Scientist: The target is a DUF7768 domain-containing protein from Clostridia.

Its sequence is: MEHNKLVYIASPYSGDVERNVAFAKAACRYAMNQGVTPIASHLLYPQMLDDGVPEERKLGTDMGLRILKVCEEVWVCGSELSSGMEQEIRAARQLQIPLRRVSEQEIGWELCEVPIQKGMEMGG

The starting minibinder is: SIAGMTPAERREFDILIARAQYDASSQIHDIVMAEVRRLRREGSRDALAEAAEQADLARIFLGLMQRNVDEVARLRS

The predicted pose of the binder on its target:
């Protein structure tokens, strides 16, 4: 039996976007090590959608629901639940898609939370 | 860098993640397109409406696959 289970990675985005994107990447690496195929919406549209534009924010929300429909599980990553993650959890329940909590410790996030040195280079 | 990665390690990590998102997008595209074809063969009014929505989703993921190809190429250049 081939292990290519498609898993939706639910993690925070708004707030500290750079930190939250890094966390989503760490969660995806953990998922790959667990033998699943992760998909994380925060990693798919860095420039495609502008949350400041209501129509594009709605499109992002609608696309997240469509992605969830094709996933076999939803992994709720992290210790804190954002309002966006609560929406994803609610959708998974309505669609009867299994939910799994994945802790920051399982992801190895404390290893990834060593302070980030922003701006060490001149604008990169 | 995140987790104390060197620049080279960070590049390799970002490539790994971009390839994973490509793989996920490709898998979703294939699943969705198989469903589009099935719905079109069924041909009912409801099936054709759902097929149109799924076709739009498939196009989005085709675009995302290309973005990840471009990202890997950029990170390796």
């Amino acid at each position: 039996m081939e292990h290519n289970k498609l898993v939706y990675i639910a993690s925070p985005y708004s707030g500290d976007v750079e930190r939250n994107v890094a966390f989503a990447k760490a969660a995806c690496r953990y998922a790959m090590n667990q033998g699943v195929t992760p998909i994380a919406s925060h990693l798919l549209y860095p420039q495609m959608l502008d949350d400041g534009v209501p129509e594009e924010r709605k499109l992002g929300t609608d696309m997240g629901l469509r992605i969830l429909k094709v996933c076999e599980e939803v992994w709720v990553c992290g210790s804190e639940l954002s309002s966006g993650m609560e929406q994803e959890i609610r959708a998974a329940r309505q669609l009867q898609i299994p939910l799994r909590r994945v802790s920051e410790q399982e992801i190895g996030w404390e290893l990834c939370e060593v302070p980030i040195q922003k701006g060490m280079e001149m604008g990169g | 860098s995140i987790a104390g990665m060197t620049p080279a390690e960070r590049r390799e990590f970002d490539i790994l993640i971009a390839r994973a998102q490509y793989d996920a997008s490709s898998q979703i595209h294939d699943i969705v397109m198989a469903e589009v074809r099935r719905l079109r063969r069924e041909g009912s009014r409801d099936a054709l409406a759902e097929a149109a929505e799924q076709a739009d989703l498939a196009r989005i993921f085709l675009g995302l696959m290309q973005r990840n190809v471009d990202e890997v190429a950029r990170l390796r250049s």

All the structures and binding effects we discuss are predicted, not measured. What does the first step, I17D in the binder's first helix, do?

Colleague: It comes out far behind in the prediction. I17 rests against the target's K25, whereas the aspartate variant has no reliable placement. A negative charge might seem to suit lysine, but this position probably needs a nonpolar surface against the lysine's hydrocarbon stem.

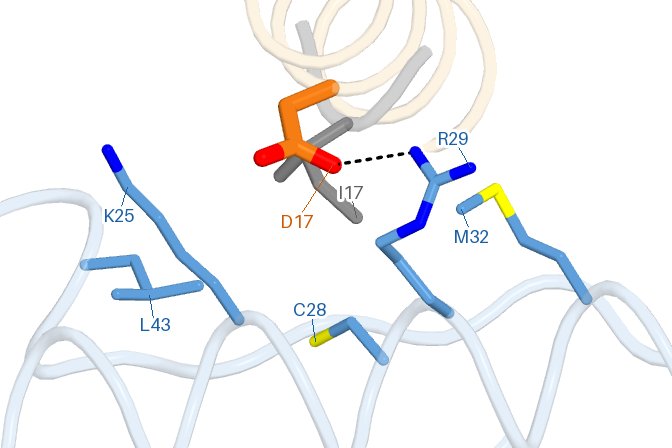
Binder swap I17D near target K25, C28, R29, M32 and L43, with the old side chain gray, the new one orange and target residues blue. Only one of the repeated predictions is pictured each time, with dashes for its possible hydrogen bonds; only those that persist from model to model count as bonds in the text.

Scientist: What about A3M, in the binder's opening loop?

Colleague: It is predicted to be harmless but no help, so the starting design remains the incumbent, our best so far. A3 touches the target's C112, while methionine finds no lasting partner. Binder R10 also stops sitting near the like charge of target K25, with no net benefit.

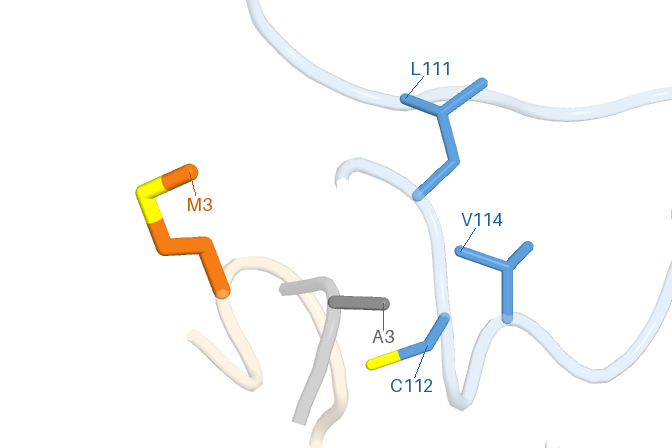
A3M beside target L111, C112 and V114.

Scientist: And G4K, next along that loop?

Colleague: The prediction puts it level with the incumbent. Neither glycine nor lysine holds a steady contact with the target. Binder E53 gains a backbone hydrogen bond to target R66, but the swap is not kept.

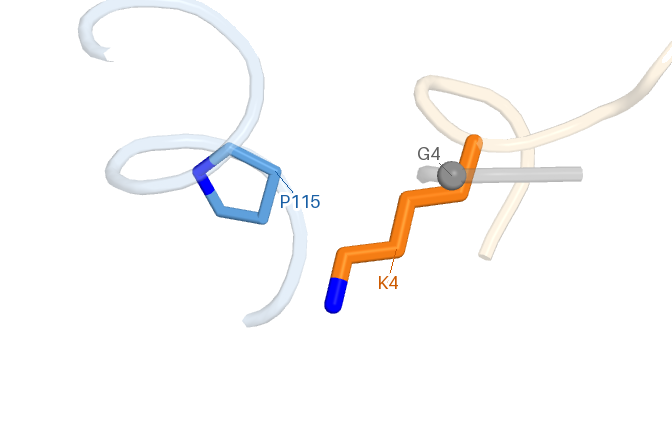
G4K with target P115.

Scientist: How does F13Q fare in the first helix?

Colleague: It is expected to reduce affinity. F13 lies against the target's K25 and R29. Glutamine still meets R29 and hydrogen-bonds to it, but loses K25, and binder R10 is again no longer near that lysine. The new bond apparently cannot replace a broad ring lying across both long side chains.

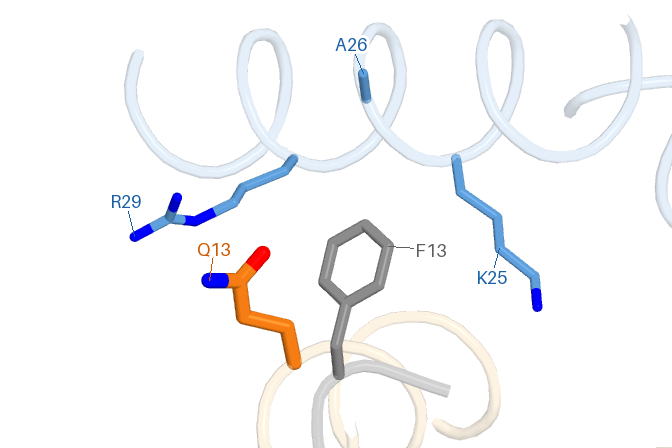
F13Q near target K25, A26 and R29.

Scientist: What happens with Q21V, further along that helix?

Colleague: It is predicted to be harmful. Q21 hydrogen-bonds to the backbone of target P38 and A40 and nestles against L43 and L44. With valine, no dependable bound arrangement emerges. Valine's short, nonpolar side chain cannot make those bonds, which probably help anchor the helix.

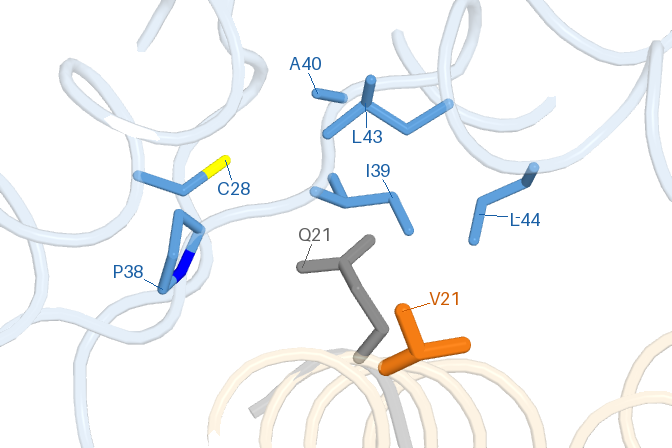
Q21V among target P38, I39, A40, L43 and L44.

Scientist: And L57K, in the binder's second helix?

Colleague: That swap comes out behind in the prediction. Leucine leans on the target's R66, while lysine makes no stable contact. A neutral side chain can lie along an arginine, but another positive charge is likely to be repelled.

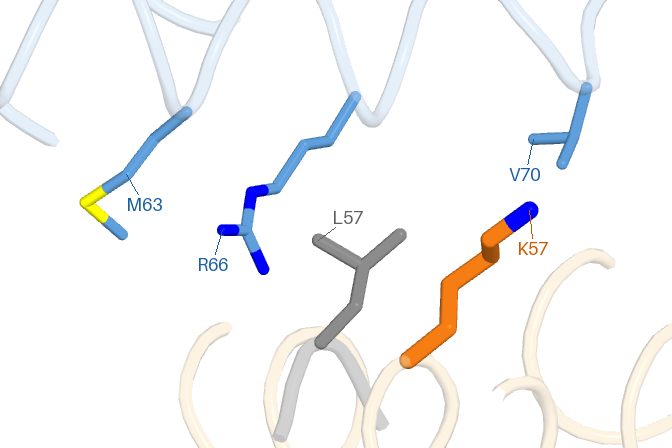
L57K with target M63, R66 and V70.

Scientist: Back in the first helix, what does A24K do?

Colleague: It is expected to reduce affinity greatly. A24 sits against the target's I39, and the lysine variant cannot be placed with confidence. The helix seems to approach the target's strand too closely to admit a long, charged side chain.

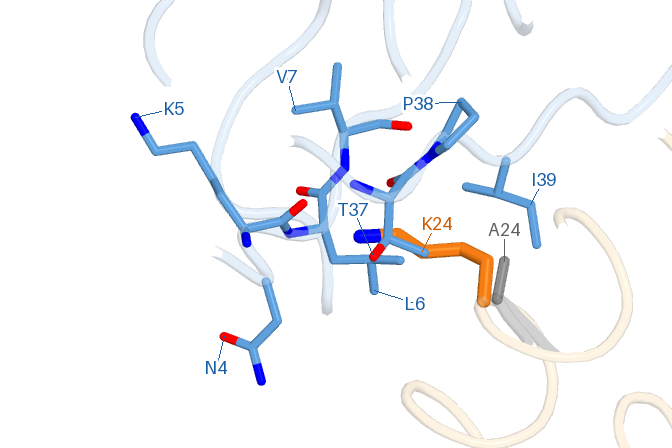
A24K laid onto the earlier design's pose, near target L6, T37, P38 and I39.

Scientist: How about L64F, in the second helix?

Colleague: It comes out far ahead in the prediction and becomes the incumbent. Leucine contacts the target's L44 and M48; phenylalanine keeps L44 and trades M48 for Y45. Binder I17 also gains contact with target R29. The ring plausibly fits this hydrophobic patch better, with the tyrosine as an aromatic partner.

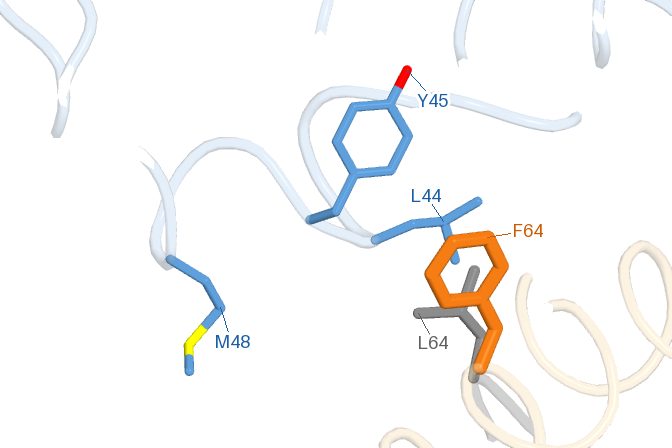
L64F beside target L44, Y45 and M48.

Scientist: With F64 carried forward, what comes of F13I?

Colleague: It is predicted to be very harmful. Isoleucine keeps the ring's contact with target R29 but loses K25. Binder L16, I17 and L57 also lose their packing against target M32, R29 and M63, respectively. Taken with F13Q, this suggests that the ring's shape and reach matter, beyond simply being hydrophobic.

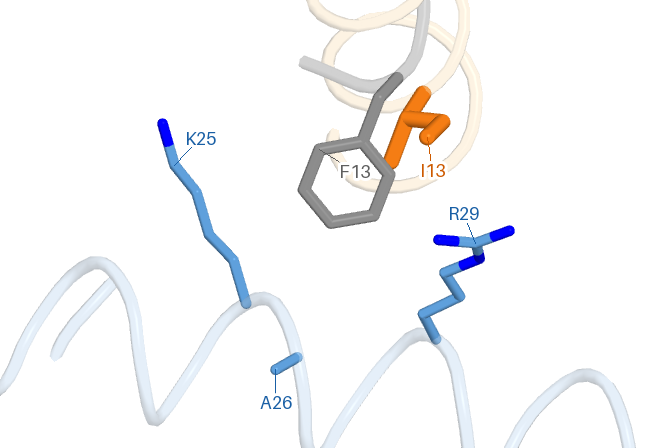
F13I near target K25, A26 and R29.

Scientist: The next step is A24Y. How does it compare?

Colleague: It falls far behind the incumbent in the prediction. Alanine's fit against target I39 gives way to a complex with no trustworthy arrangement. Tyrosine is uncharged, so bulk looks like the problem it shares with lysine.

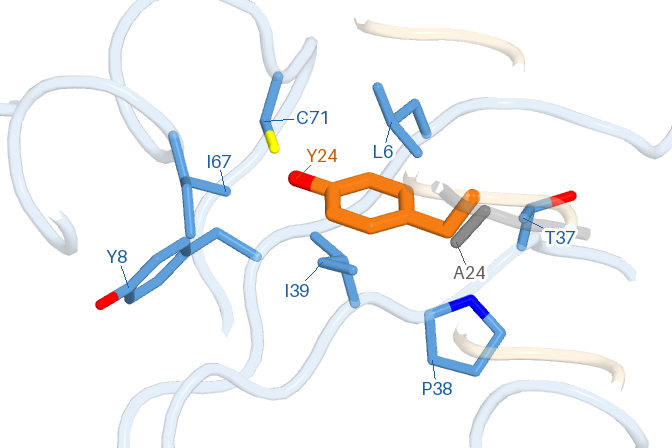
A24Y laid onto the earlier design's pose, near target L6, Y8, I39, I67 and C71.

Scientist: What about L16K, in the first helix?

Colleague: The swap is expected to reduce affinity. Both leucine and lysine lie against the target's M32, so the contacts alone don't explain it. Methionine's nonpolar side chain may simply prefer an uncharged neighbor.

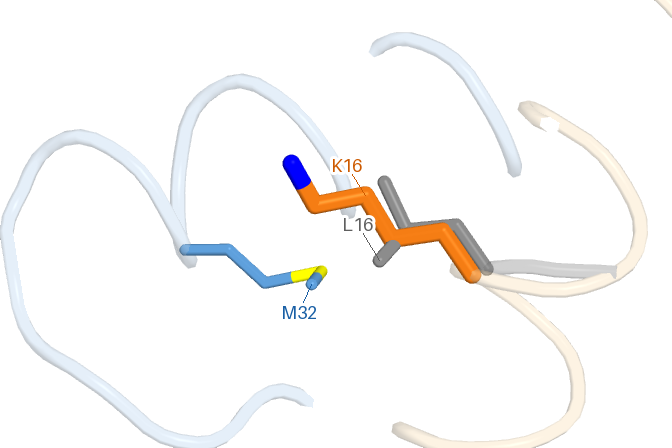
L16K beside target M32.

Scientist: And I31Y, later in the same helix?

Colleague: It is predicted to do considerable harm. I31 only grazes the target's L6, yet with tyrosine the binder has no convincing placement. A light contact need not mean spare room, and the rigid ring may crowd the interface or the binder's own helices.

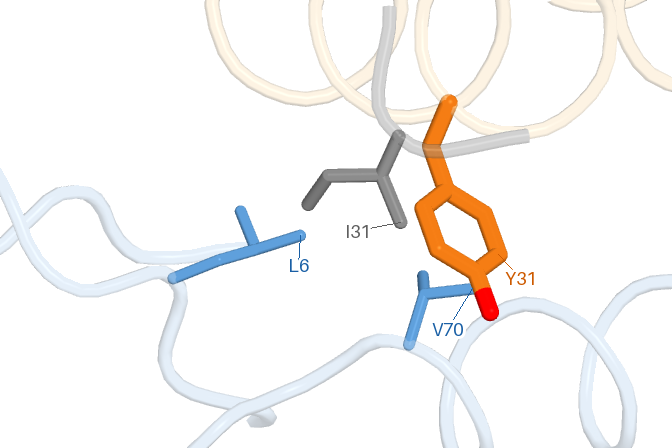
I31Y with target L6 and V70.

Scientist: What does M5D do in the opening loop?

Colleague: It comes out far behind in the prediction. M5 just brushes the target's R29, aspartate has no steady partner, and binder I17 loses its contact with R29. Those changes hardly account for so large an effect, though the charge might disturb how the loop settles against the first helix.

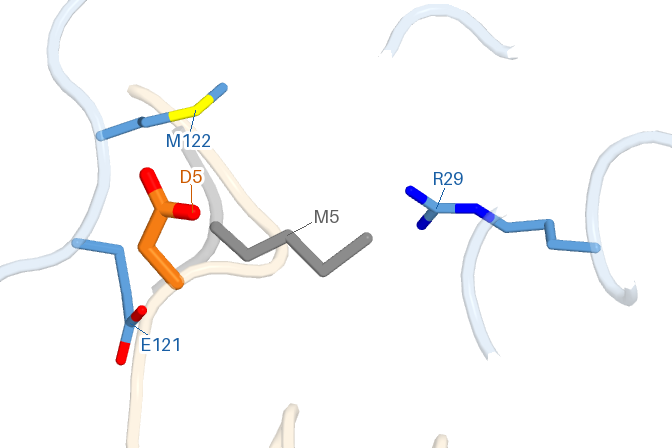
M5D near target R29, E121 and M122.

Scientist: How does A24I turn out?

Colleague: It is expected to reduce affinity sharply. Where alanine tucks against target I39, isoleucine leaves the binder's position uncertain. Charged, aromatic and branched nonpolar replacements all fare badly, which points to a tight size limit.

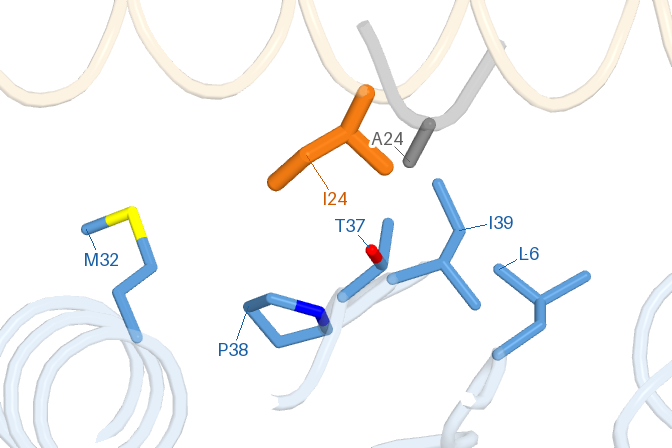
A24I among target L6, M32, T37, P38 and I39.

Scientist: And A3Y, in the loop?

Colleague: It is predicted to be harmless, and the incumbent stays. Tyrosine exchanges alanine's contact with target C112 for W109, E110 and L111, and binder I2 picks up W109. The extra contact brings no evident gain, perhaps because this end of the target is flexible.

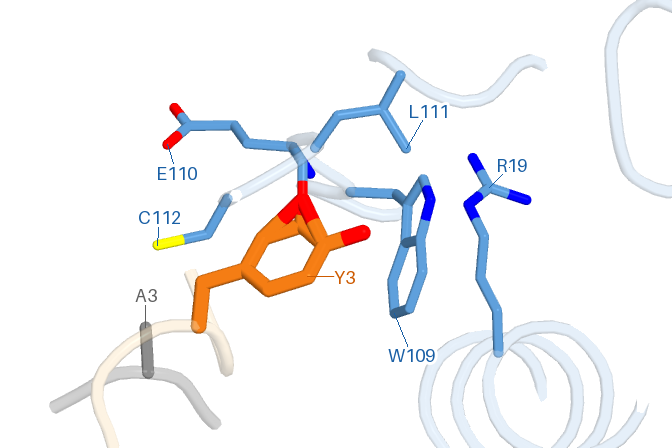
A3Y with target W109, E110, L111 and C112.

Scientist: What is the effect of I28A, in the first helix?

Colleague: It is expected to enhance affinity greatly, and it joins L64F in the new incumbent. I28 presses on the target's L6, I39 and V70, while alanine only skims L6 and V70. Elsewhere, binder V32 and F61 gain packing against target V70, and binder D56 forms a salt bridge with target R66, although binder L57 loses target M63. Removing bulk seems to let both helices settle into a better fit.

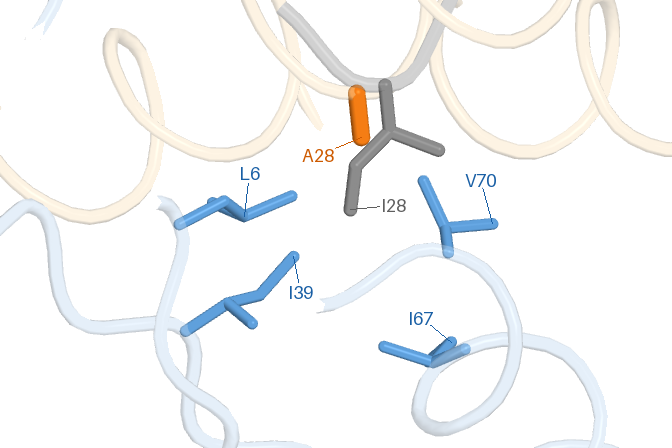
I28A among target L6, I39, I67 and V70.

Scientist: What does A3Y do on this new incumbent?

Colleague: Again it comes out level in the prediction and is not kept. Alanine now lightly touches the target's E113 and V114, while tyrosine rests on C112. Shifting partners with so little consequence suggest that this position contributes little.

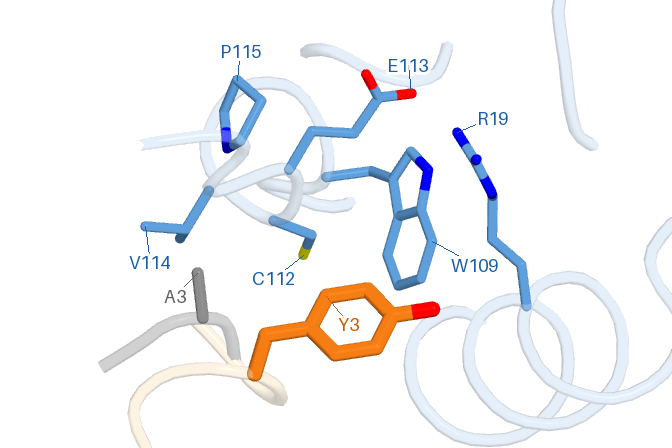
A3Y near target W109, C112, E113 and V114.

Scientist: How about I17R, in the first helix?

Colleague: It is predicted to be very harmful. I17 lies against the target's K25 and R29; arginine keeps no stable contact, and the binder takes a different pose. Repulsion may contribute, but since aspartate also fares badly, losing the nonpolar side chain is the likelier common cause.

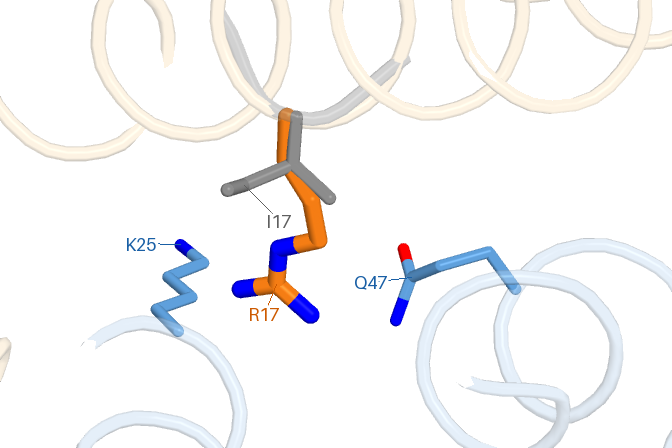
I17R with the old binder laid onto the new pose, showing target K25 and Q47.

Scientist: And N68I, in the second helix?

Colleague: It is expected to leave affinity about the same, so N68 stays. Asparagine and isoleucine both make only glancing contact with target L44. The position is probably too peripheral for added hydrophobicity to count.

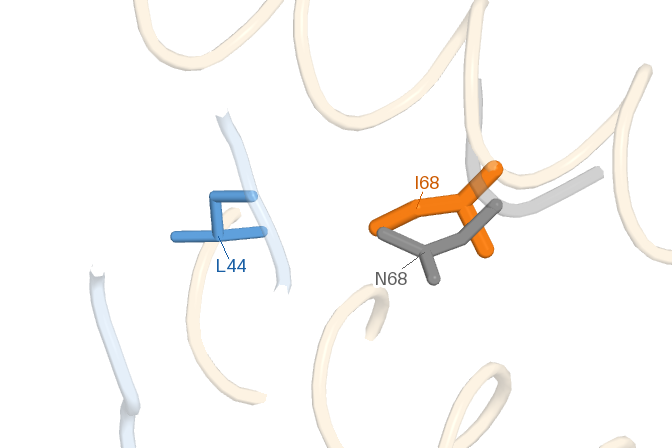
N68I beside target L44.

Scientist: Which design is best overall?

Colleague: The one carrying I28A and L64F, which comes out far ahead of the start in the prediction and has a confidently modelled interface.

Its sequence is: SIAGMTPAERREFDILIARAQYDASSQAHDIVMAEVRRLRREGSRDALAEAAEQADLARIFLGFMQRNVDEVARLRS

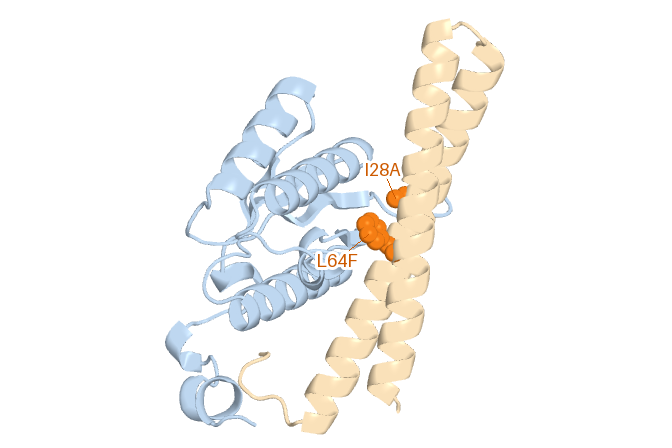
The whole final complex, with the target pale blue, the binder pale orange and the side chains changed by I28A and L64F as orange spheres.

Scientist: So what does this target want from a binder?

Colleague: On the first helix, the predictions favor an aromatic F13 and a nonpolar I17 against target K25 and R29, with binder D14 supplying a salt bridge to K25. Binder L16 and A20 give target M32 nonpolar partners, while Q21 offers an amide to the backbone of target P38 and A40. Binder Q27 adds hydrogen bonds to target T37 and the backbone of N4. Alanine is favored at binder positions 24 and 28, with I31 and V32 reaching target V70.

On the second helix, they favor an aromatic F64 against target L44 and Y45, and a nonpolar L57 beside the salt bridge from binder D56 to target R66. Binder I60 and F61 cover target M63, I67 and V70. For positions never swapped, these roles rest on modelled contacts alone.

The predictions argue against either charge at binder position 17, lysine at 16 or 57, aspartate at 5, bulk at 24 or 28, tyrosine at 31, and losing the ring at 13 or the amide at 21. The swaps at 3, 4 and 68 make little difference. Overall, they favor a close, largely nonpolar fit held by well-placed polar bonds, with small side chains where space appears tight.